Side-chain swaps in a minibinder against a CENP-V/GFA domain-containing protein

The target was a bacterial CENP-V/GFA domain-containing protein.

Target sequence: MSYSCQCPCGTTRYQIHGEPILRFYCHCTICQQQYQAPYVDVSLFKLSDVDWPEGQEITYSRFKRFGAVDRGRCPACDKPILSKMGKGDKAFAFLAARNCVNAGDLPPADMHVFYGTRTADVEDDLPKYNNVFSSRYAFIKRMMAGS

Starting binder sequence: GLQERKQRFGQQMLAIMKKHEPKDPEKRKKFQEKMEFAQFLFAIFVGDDDDDDDDDDDDESFKRDMKMFLDLLFEFLNFSREIQEEFLKLLEQQ

Predicted complex (target, then binder):
């Protein structure tokens, strides 16, 4: 499966070839502020599946909530476009569904994380992990299982 | 503080893993990759910022949290029984 990805302004573009390892809804306050939304729909991919245009460069900064996540922003519109973590063969990419043109092709979401800082309850049957440790445990467990 | 305690636990786990590093160059390279990945998972699990508002820093809570992490490691990374026993002994000493 290929996913066409871009920033809201369309200047920064890339493709991802493959399926996400997991998909989750993040209710952390950082995501709420950055995306101006109650929560963010996020999919995790192997970084090696990201087909990044040659010569296209963006600036990354640290994502505090996950500690090890570098957040990339479009230089033209200053909006989130891609986040990554890890190194070498064990590197991963985070894609927000709003940055995915064909987001309807993404598999169903697996869970809600950092649900304790939610702005409102979400009525679905997905597992909801409230605190930091349960959220990180659930994330690592799904990441390692390969969904 | 609590973050420093988490970092020290991680350093002690690394020391345990390095003590059991194989001599064979091929096996050593794979073992080093496993050590690096275990450190990466630990960094995700403990974080490195101001998320202490969910954390208790008493010994029972710390041991519980680190046990959860060790359970993930044992499930997904193939460490020898000897290394696993040393990790559990480290946990008991907290």
């Amino acid at each position: 499966m290929s996913y066409s990805c871009q920033c809201p302004c369309g200047t920064t573009r890339y493709q991802i070839h493959g399926e996400p390892i997991l998909r989750f809804y993040c209710h952390c306050t950082i995501c709420q502020q950055q995306y101006q939304a109650p929560y963010v729909d996020v999919s995790l991919f192997k970084l090696s599946d990201v087909d990044w245009p040659e010569g296209q460069e963006i600036t990354y900064s640290r994502f505090k909530r996950f500690g090890a996540v570098d957040r990339g922003r479009c230089p033209a519109c200053d909006k989130p476009i891609l986040s990554k973590m890890g190194k070498g063969d064990k590197a991963f990419a985070f894609l927000a569904a709003r940055n995915c043109v064909n987001a309807g092709d993404l598999p169903p979401a697996d869970m809600h994380v950092f649900y304790g800082t939610r702005t409102a309850d979400v009525e679905d049957d997905l597992p909801k992990y409230n605190n930091v440790f349960s959220s990180r445990y659930a994330f690592i467990k799904r990441m390692m299982a390969g969904s | 503080g609590l973050q420093e305690r988490k970092q020290r636990f991680g350093q002690q786990m690394l020391a345990i893993m390095k003590k059991h590093e194989p001599k064979d160059p091929e096996k050593r390279k794979k073992f080093q990759e496993k050590m690096e990945f275990a450190q990466f998972l630990f960094a995700i699990f403990v974080g490195d910022d101001d998320d202490d508002d969910d954390d208790d820093d008493d010994d029972e809570s710390f041991k519980r949290d680190m046990k959860m992490f060790l359970d993930l490691l044992f499930e997904f990374l193939n460490f020898s029984r000897e290394i696993q026993e040393e990790f559990l002994k480290l946990l008991e000493q907290q």

All structures and binding outcomes described here were computed, and none was measured.

The first design, F37Y+I44F+E75S, was a poorer predicted binder than the starting sequence, which remained the parent sequence. In binder helix 2, Y37 kept the contact with target K90 but lost M144, while the larger F44 added target R136 and F139 to M85 and I140. In helix 3, serine could not replace the salt bridge from E75 to target K141. The losses may have outweighed the gains, though no swap could be singled out.

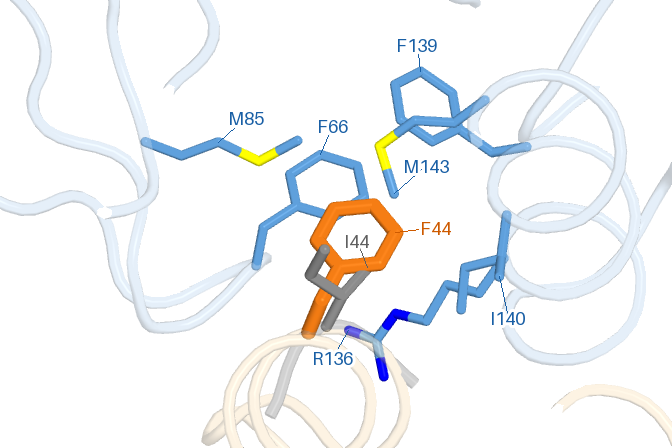
The I44F swap, with the old side chain in gray, the new one in orange and target F66, M85, R136, F139, I140 and M143 in blue. The close-ups each come from a single predicted structure, whose polar contacts are dashed; only those that persist from model to model count as bonds in the text.

With F40H, the binder was predicted to bind much more weakly. F40, in helix 2, had rested against target M85, G86 and F92, whereas histidine reached only K90. Binder F76 also lost target A145. The polar imidazole probably suited this largely nonpolar patch badly, and new contacts from the binder loop, D48 to the backbone of target A68 and D49 to target F66, did not compensate.

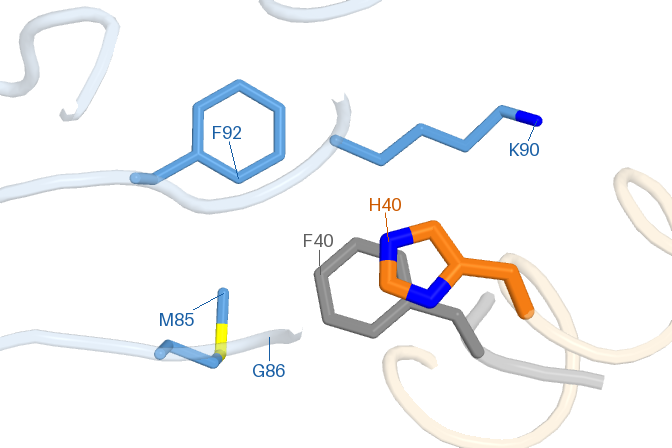
F40H with target M85, G86, K90 and F92.

F45H+D49Y+E75A scored far below the parent sequence. In helix 2, H45 retained target F133 and the backbone hydrogen bond to R136, but gave up phenylalanine's contacts with Y137 and I140. A75 dropped the salt bridge to target K141, and binder F76 lost K141 and A145. The loop gained a backbone hydrogen bond from Y49 to target K64 and a salt bridge from D48 to target R71. Reduced packing along the target helix was a plausible cause, but the three swaps were not separated.

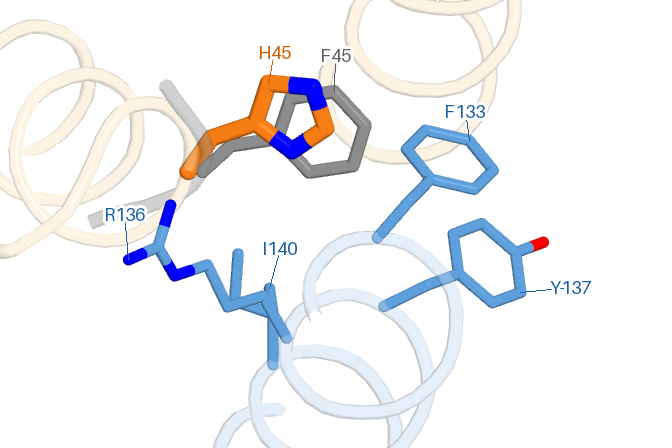
F45H beside target F133, R136, Y137 and I140.

D54V was predicted to be tolerated, with no clear benefit, and was not kept. Neither aspartate nor valine at this loop position made lasting contact with the target, so the added nonpolar surface apparently had no partner.

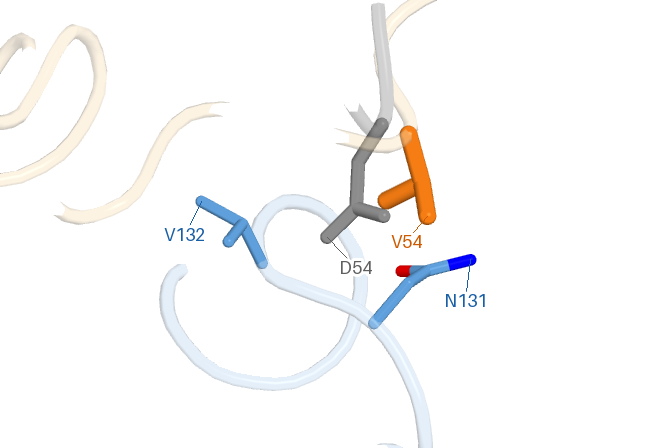
D54V with target N131 and V132.

The predicted effect of I44E was negative. Isoleucine in helix 2 had touched target M85 and I140, and glutamate kept only I140. The neighboring binder residue F45 also lost its backbone hydrogen bond to target R136. A carboxylate is costly to remove from water, and these nonpolar neighbors presumably offered little in return.

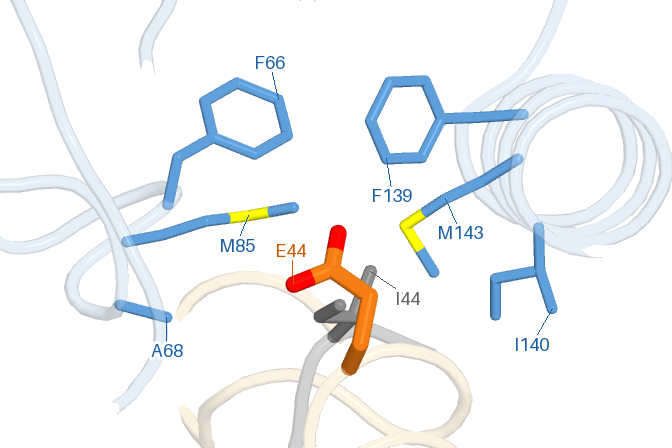
I44E among target F66, A68, M85, F139, I140 and M143.

F37T gave a better predicted binder and became the parent sequence. Threonine, in helix 2, stayed against target K90 and gave up phenylalanine's contact with M144. Further along that helix, binder F40 gained target K90, and binder I44 gained target M143. Removing the bulky ring may have let those residues settle more closely, which would explain how a swap could help while losing a contact of its own.

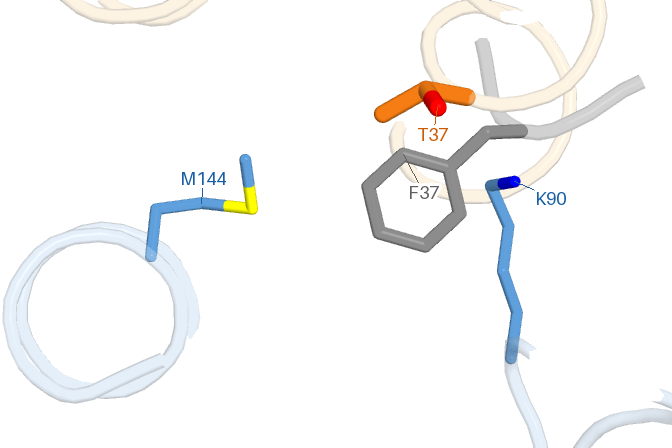
F37T with target K90 and M144.

E33Q scored level with the new parent sequence and was left behind. This helix 2 position did not engage the target as either acid or amide. Contacts appeared between binder F40 and target M143 and between binder M68 and target F133, without an appreciable predicted gain.

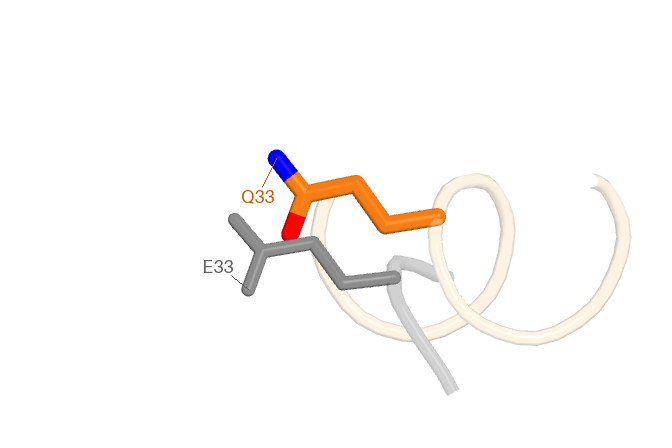
E33Q, with no target residue near enough to draw.

L41I+D48N+L72S was predicted to be severely damaging. The binder sat differently on the target, and helix 2 residue 41 traded target M144 for I140. In the loop, where D48 had made only glancing contact, N48 met target K64 and F66 and hydrogen-bonded to the G67 backbone. Binder helix 1 also reached target R65 and F66. Helix 3, however, lost much of its hold: S72 kept target Y137 but not I140 or K141, binder M68 left Y137, and the E75 salt bridge broke. Replacing a well-packed leucine with a small polar residue was a likely contributor, although L72S was never tested alone.

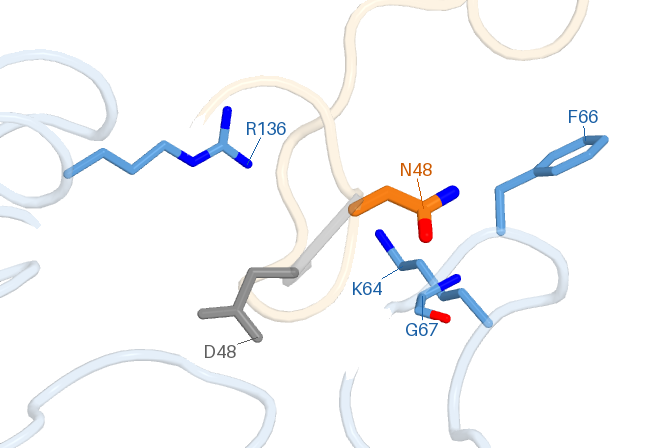
D48N with target K64, F66, G67 and R136, the old binder overlaid on the new pose.

F40E scored below the parent sequence. Where phenylalanine had covered target M85, G86, K90 and F92, glutamate only grazed K90, and binder T37 lost its own contact with that lysine. No salt bridge formed despite the nearby positive charge. As with histidine, a polar side chain seemed a poor match for this patch.

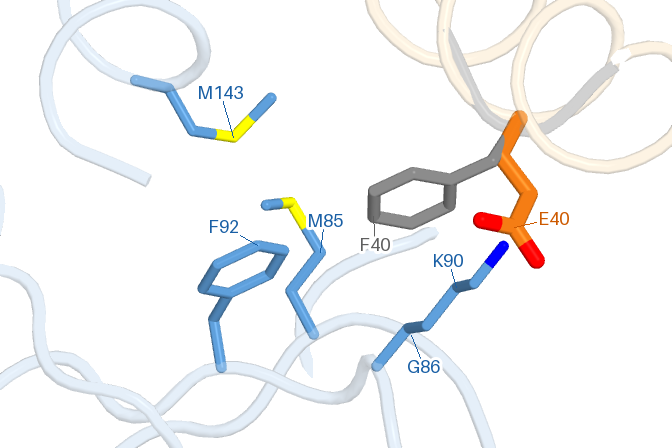
F40E beside target M85, G86, K90, F92 and M143.

The L41Q design was a much poorer predicted binder. Glutamine kept leucine's contact with target M144 and added I140, but that put a polar amide against two hydrophobic side chains. Along helix 2, T37 lost target K90, F40 lost target G86 and F45 lost target Y137. Binder M68 and L77 gained target F133 and M144, respectively, which apparently did not offset the misplaced amide and disturbed packing.

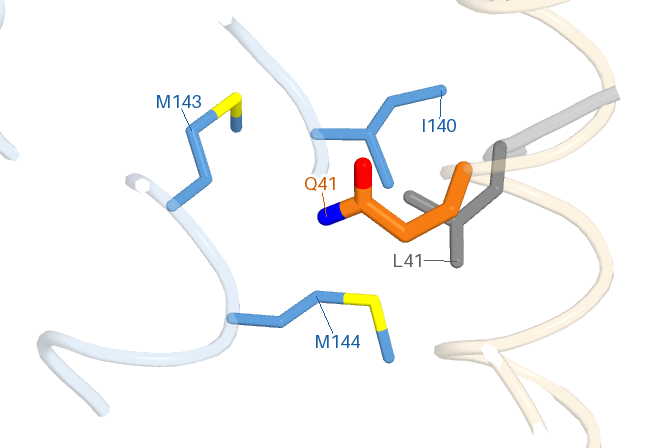
L41Q with target I140, M143 and M144.

D65L was predicted to be advantageous, and it joined F37T in the parent sequence. This helix 3 position lay against target F133 both before and after, so the partner stayed the same while the chemistry changed. Leucine can cover an aromatic ring without the cost of partly burying a charge, which probably explained the gain. Binder F40 also picked up target M143.

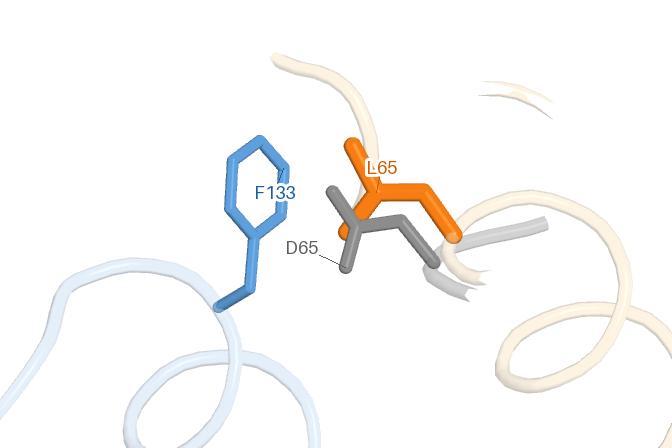
D65L next to target F133.

For A43R, the predicted effect was neutral, and the parent sequence stayed as it was. Although position 43 lay in helix 2 beside the interface residue I44, neither alanine nor the much longer arginine held a contact with the target in this comparison.

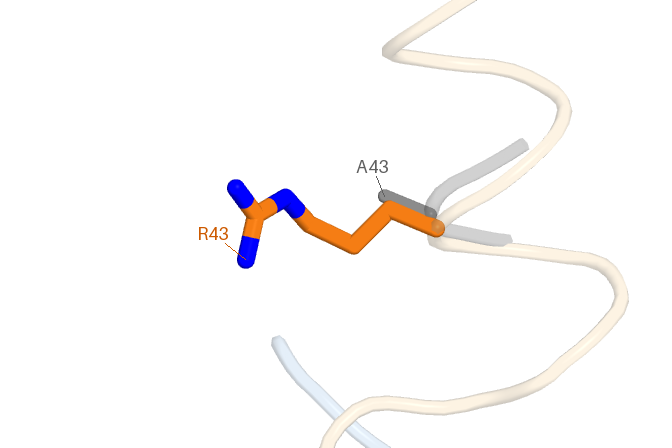
A43R, with no target residue within drawing distance.

T37N+G47Y+D51E was predicted to bind far more weakly. N37 only brushed target K90, against which threonine had rested. In the loop, Y47 reached target F66, while residue 51 exchanged a salt bridge with target R65 for a hydrogen bond to T29 and contact with V132. The binder changed position, its V46 losing the backbone hydrogen bond to target R136 and its F76 losing target A145. Removing a flexible glycine just after helix 2 could have redirected the loop, but the other swaps could also have been responsible.

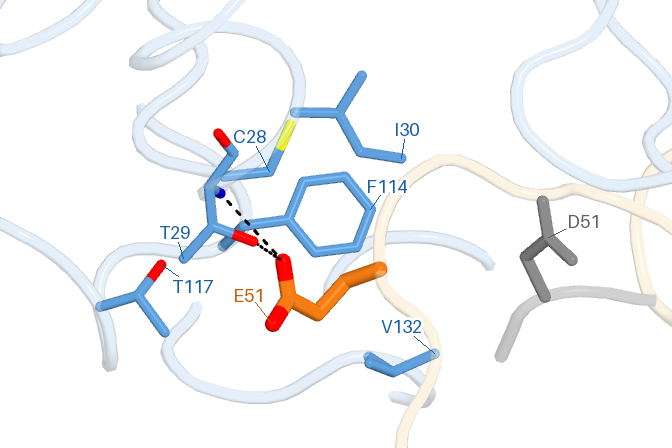
D51E with target C28, T29, I30, F114, T117 and V132, the old binder overlaid on the new pose.

F40W scored about the same as the parent sequence and was not adopted. Tryptophan met the same target residues as phenylalanine: G86, K90, F92 and M143. Binder I44 exchanged target M143 for F66. The patch that had disfavored histidine and glutamate seemed to accept a larger, mostly nonpolar ring without rewarding its size.

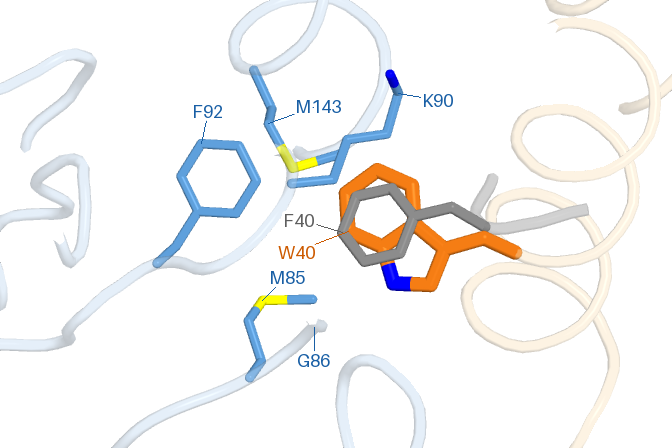
F40W among target M85, G86, K90, F92 and M143.

I44R had a strongly negative predicted effect. Isoleucine had been nestled among target M85, F139, I140 and M143. The arginine variant could not be placed reliably, so its contacts were unknown. Taken with I44E, the outcome suggested that this hydrophobic site disfavored a charge of either sign.

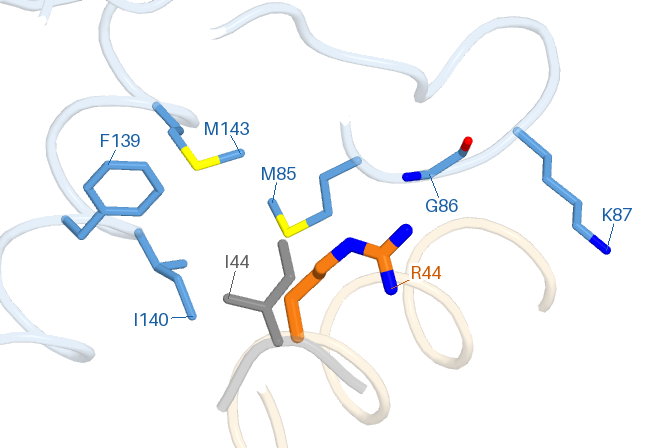
I44R with target M85, G86, K87, F139, I140 and M143.

Q11K made neither a better nor a poorer predicted binder and was not carried forward. Both glutamine and lysine at this helix 1 position stayed out of the interface. Binder I44 traded target M85 for F66, and binder D48 reached target K64, with no evident net consequence.

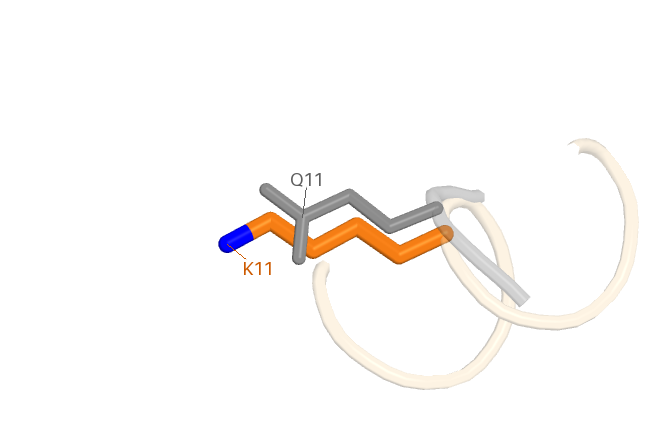
Q11K, with no target residue close enough to show.

K6M+L41I+E92D was predicted to bind more tightly, and all three swaps entered the parent sequence. In helix 1, where K6 had lacked a stable partner, M6 reached target F133. I41 kept target M144 and added I140, the same pair glutamine had touched, but with a hydrocarbon side chain. Binder I44 gained target F66, while residue 92 in helix 4 stayed off the interface. The added nonpolar contacts were a reasonable explanation, though the credit could not be divided. L41I had also been part of the damaging combination with D48N and L72S, a reminder that a group's outcome need not describe each member.

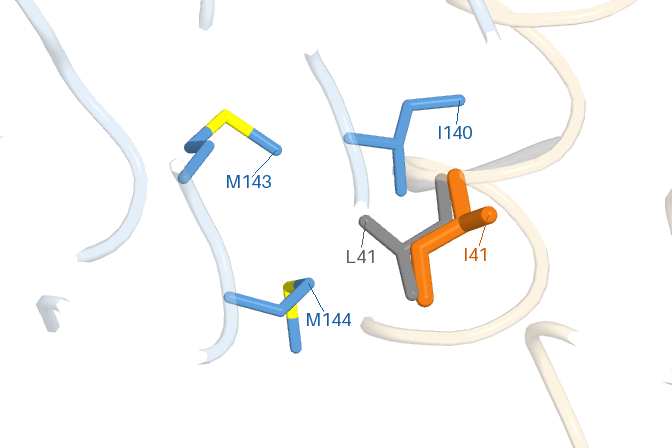
L41I beside target I140, M143 and M144.

F40L+A43R+S80P was predicted to be tolerated but brought no advance, so it was not kept. L40 only skimmed target G86, K90 and F92 and lost phenylalanine's contact with M143. This time R43 hydrogen-bonded to the backbone of target G67 and touched A68, while approaching the like charge of target R62. Loop residue 80 stayed clear of the target. Binder T37 gained target M144, binder D51 formed a salt bridge with target R65, and binder I44 lost target F66. Gains and losses may have cancelled, or nonpolar character at position 40 may have mattered more than a ring.

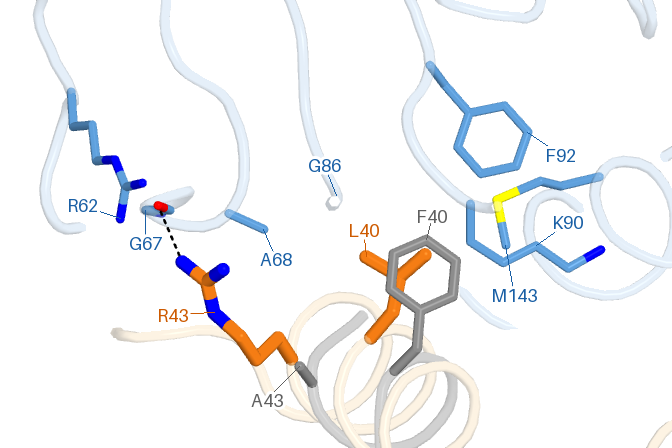
F40L and A43R with target R62, G67, A68, G86, K90, F92 and M143.

The best design overall carried K6M+F37T+L41I+D65L+E92D. It was a far better predicted binder than the starting sequence, and its interface was modelled with confidence.

Final binder sequence: GLQERMQRFGQQMLAIMKKHEPKDPEKRKKFQEKMETAQFIFAIFVGDDDDDDDDDDDDESFKRLMKMFLDLLFEFLNFSREIQEEFLKLLDQQ

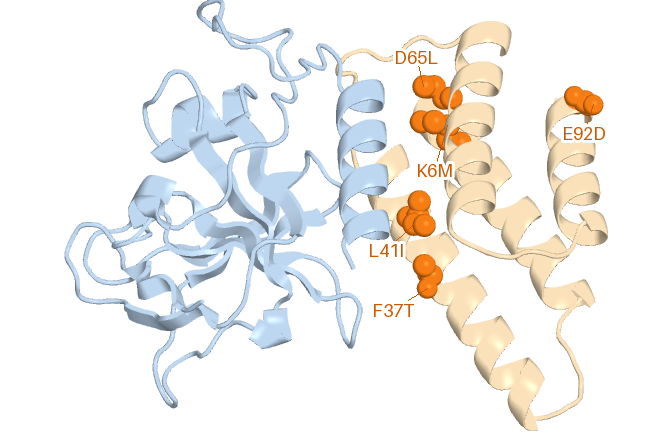
The whole final complex, with the target in pale blue, the binder in pale orange and the side chains that differ from the start as orange spheres.

The predictions favored nonpolar coverage of the target's helical face from F133 to A145 and the adjoining patch around M85 and F92. Binder helix 2 carried much of it, with phenylalanine or tryptophan at 40, an aliphatic residue at 41, isoleucine at 44 and phenylalanine at 45. Leucine at 40 was tolerated in combination, and the smaller threonine was preferred to phenylalanine at 37. Binder helix 3 supplied the hydrophobic M68, L72 and F76. Target F133 was better served by leucine than aspartate at binder position 65, and it also met binder M6.

Polar contacts completed the final model: the backbone of binder F45 and V46 hydrogen-bonded to target R136, and binder D49, D50 and E75 formed salt bridges with target K64, R136 and K141, respectively. Single swaps away from the interface made little difference. The predictions most clearly disfavored polar or charged side chains at binder positions 40, 41 and 44. Replacing binder F45, G47, L72 or E75 also looked risky, though only combined swaps tested this, and designs that gained loop contacts while giving up contacts along the target helix generally scored below the parent sequence.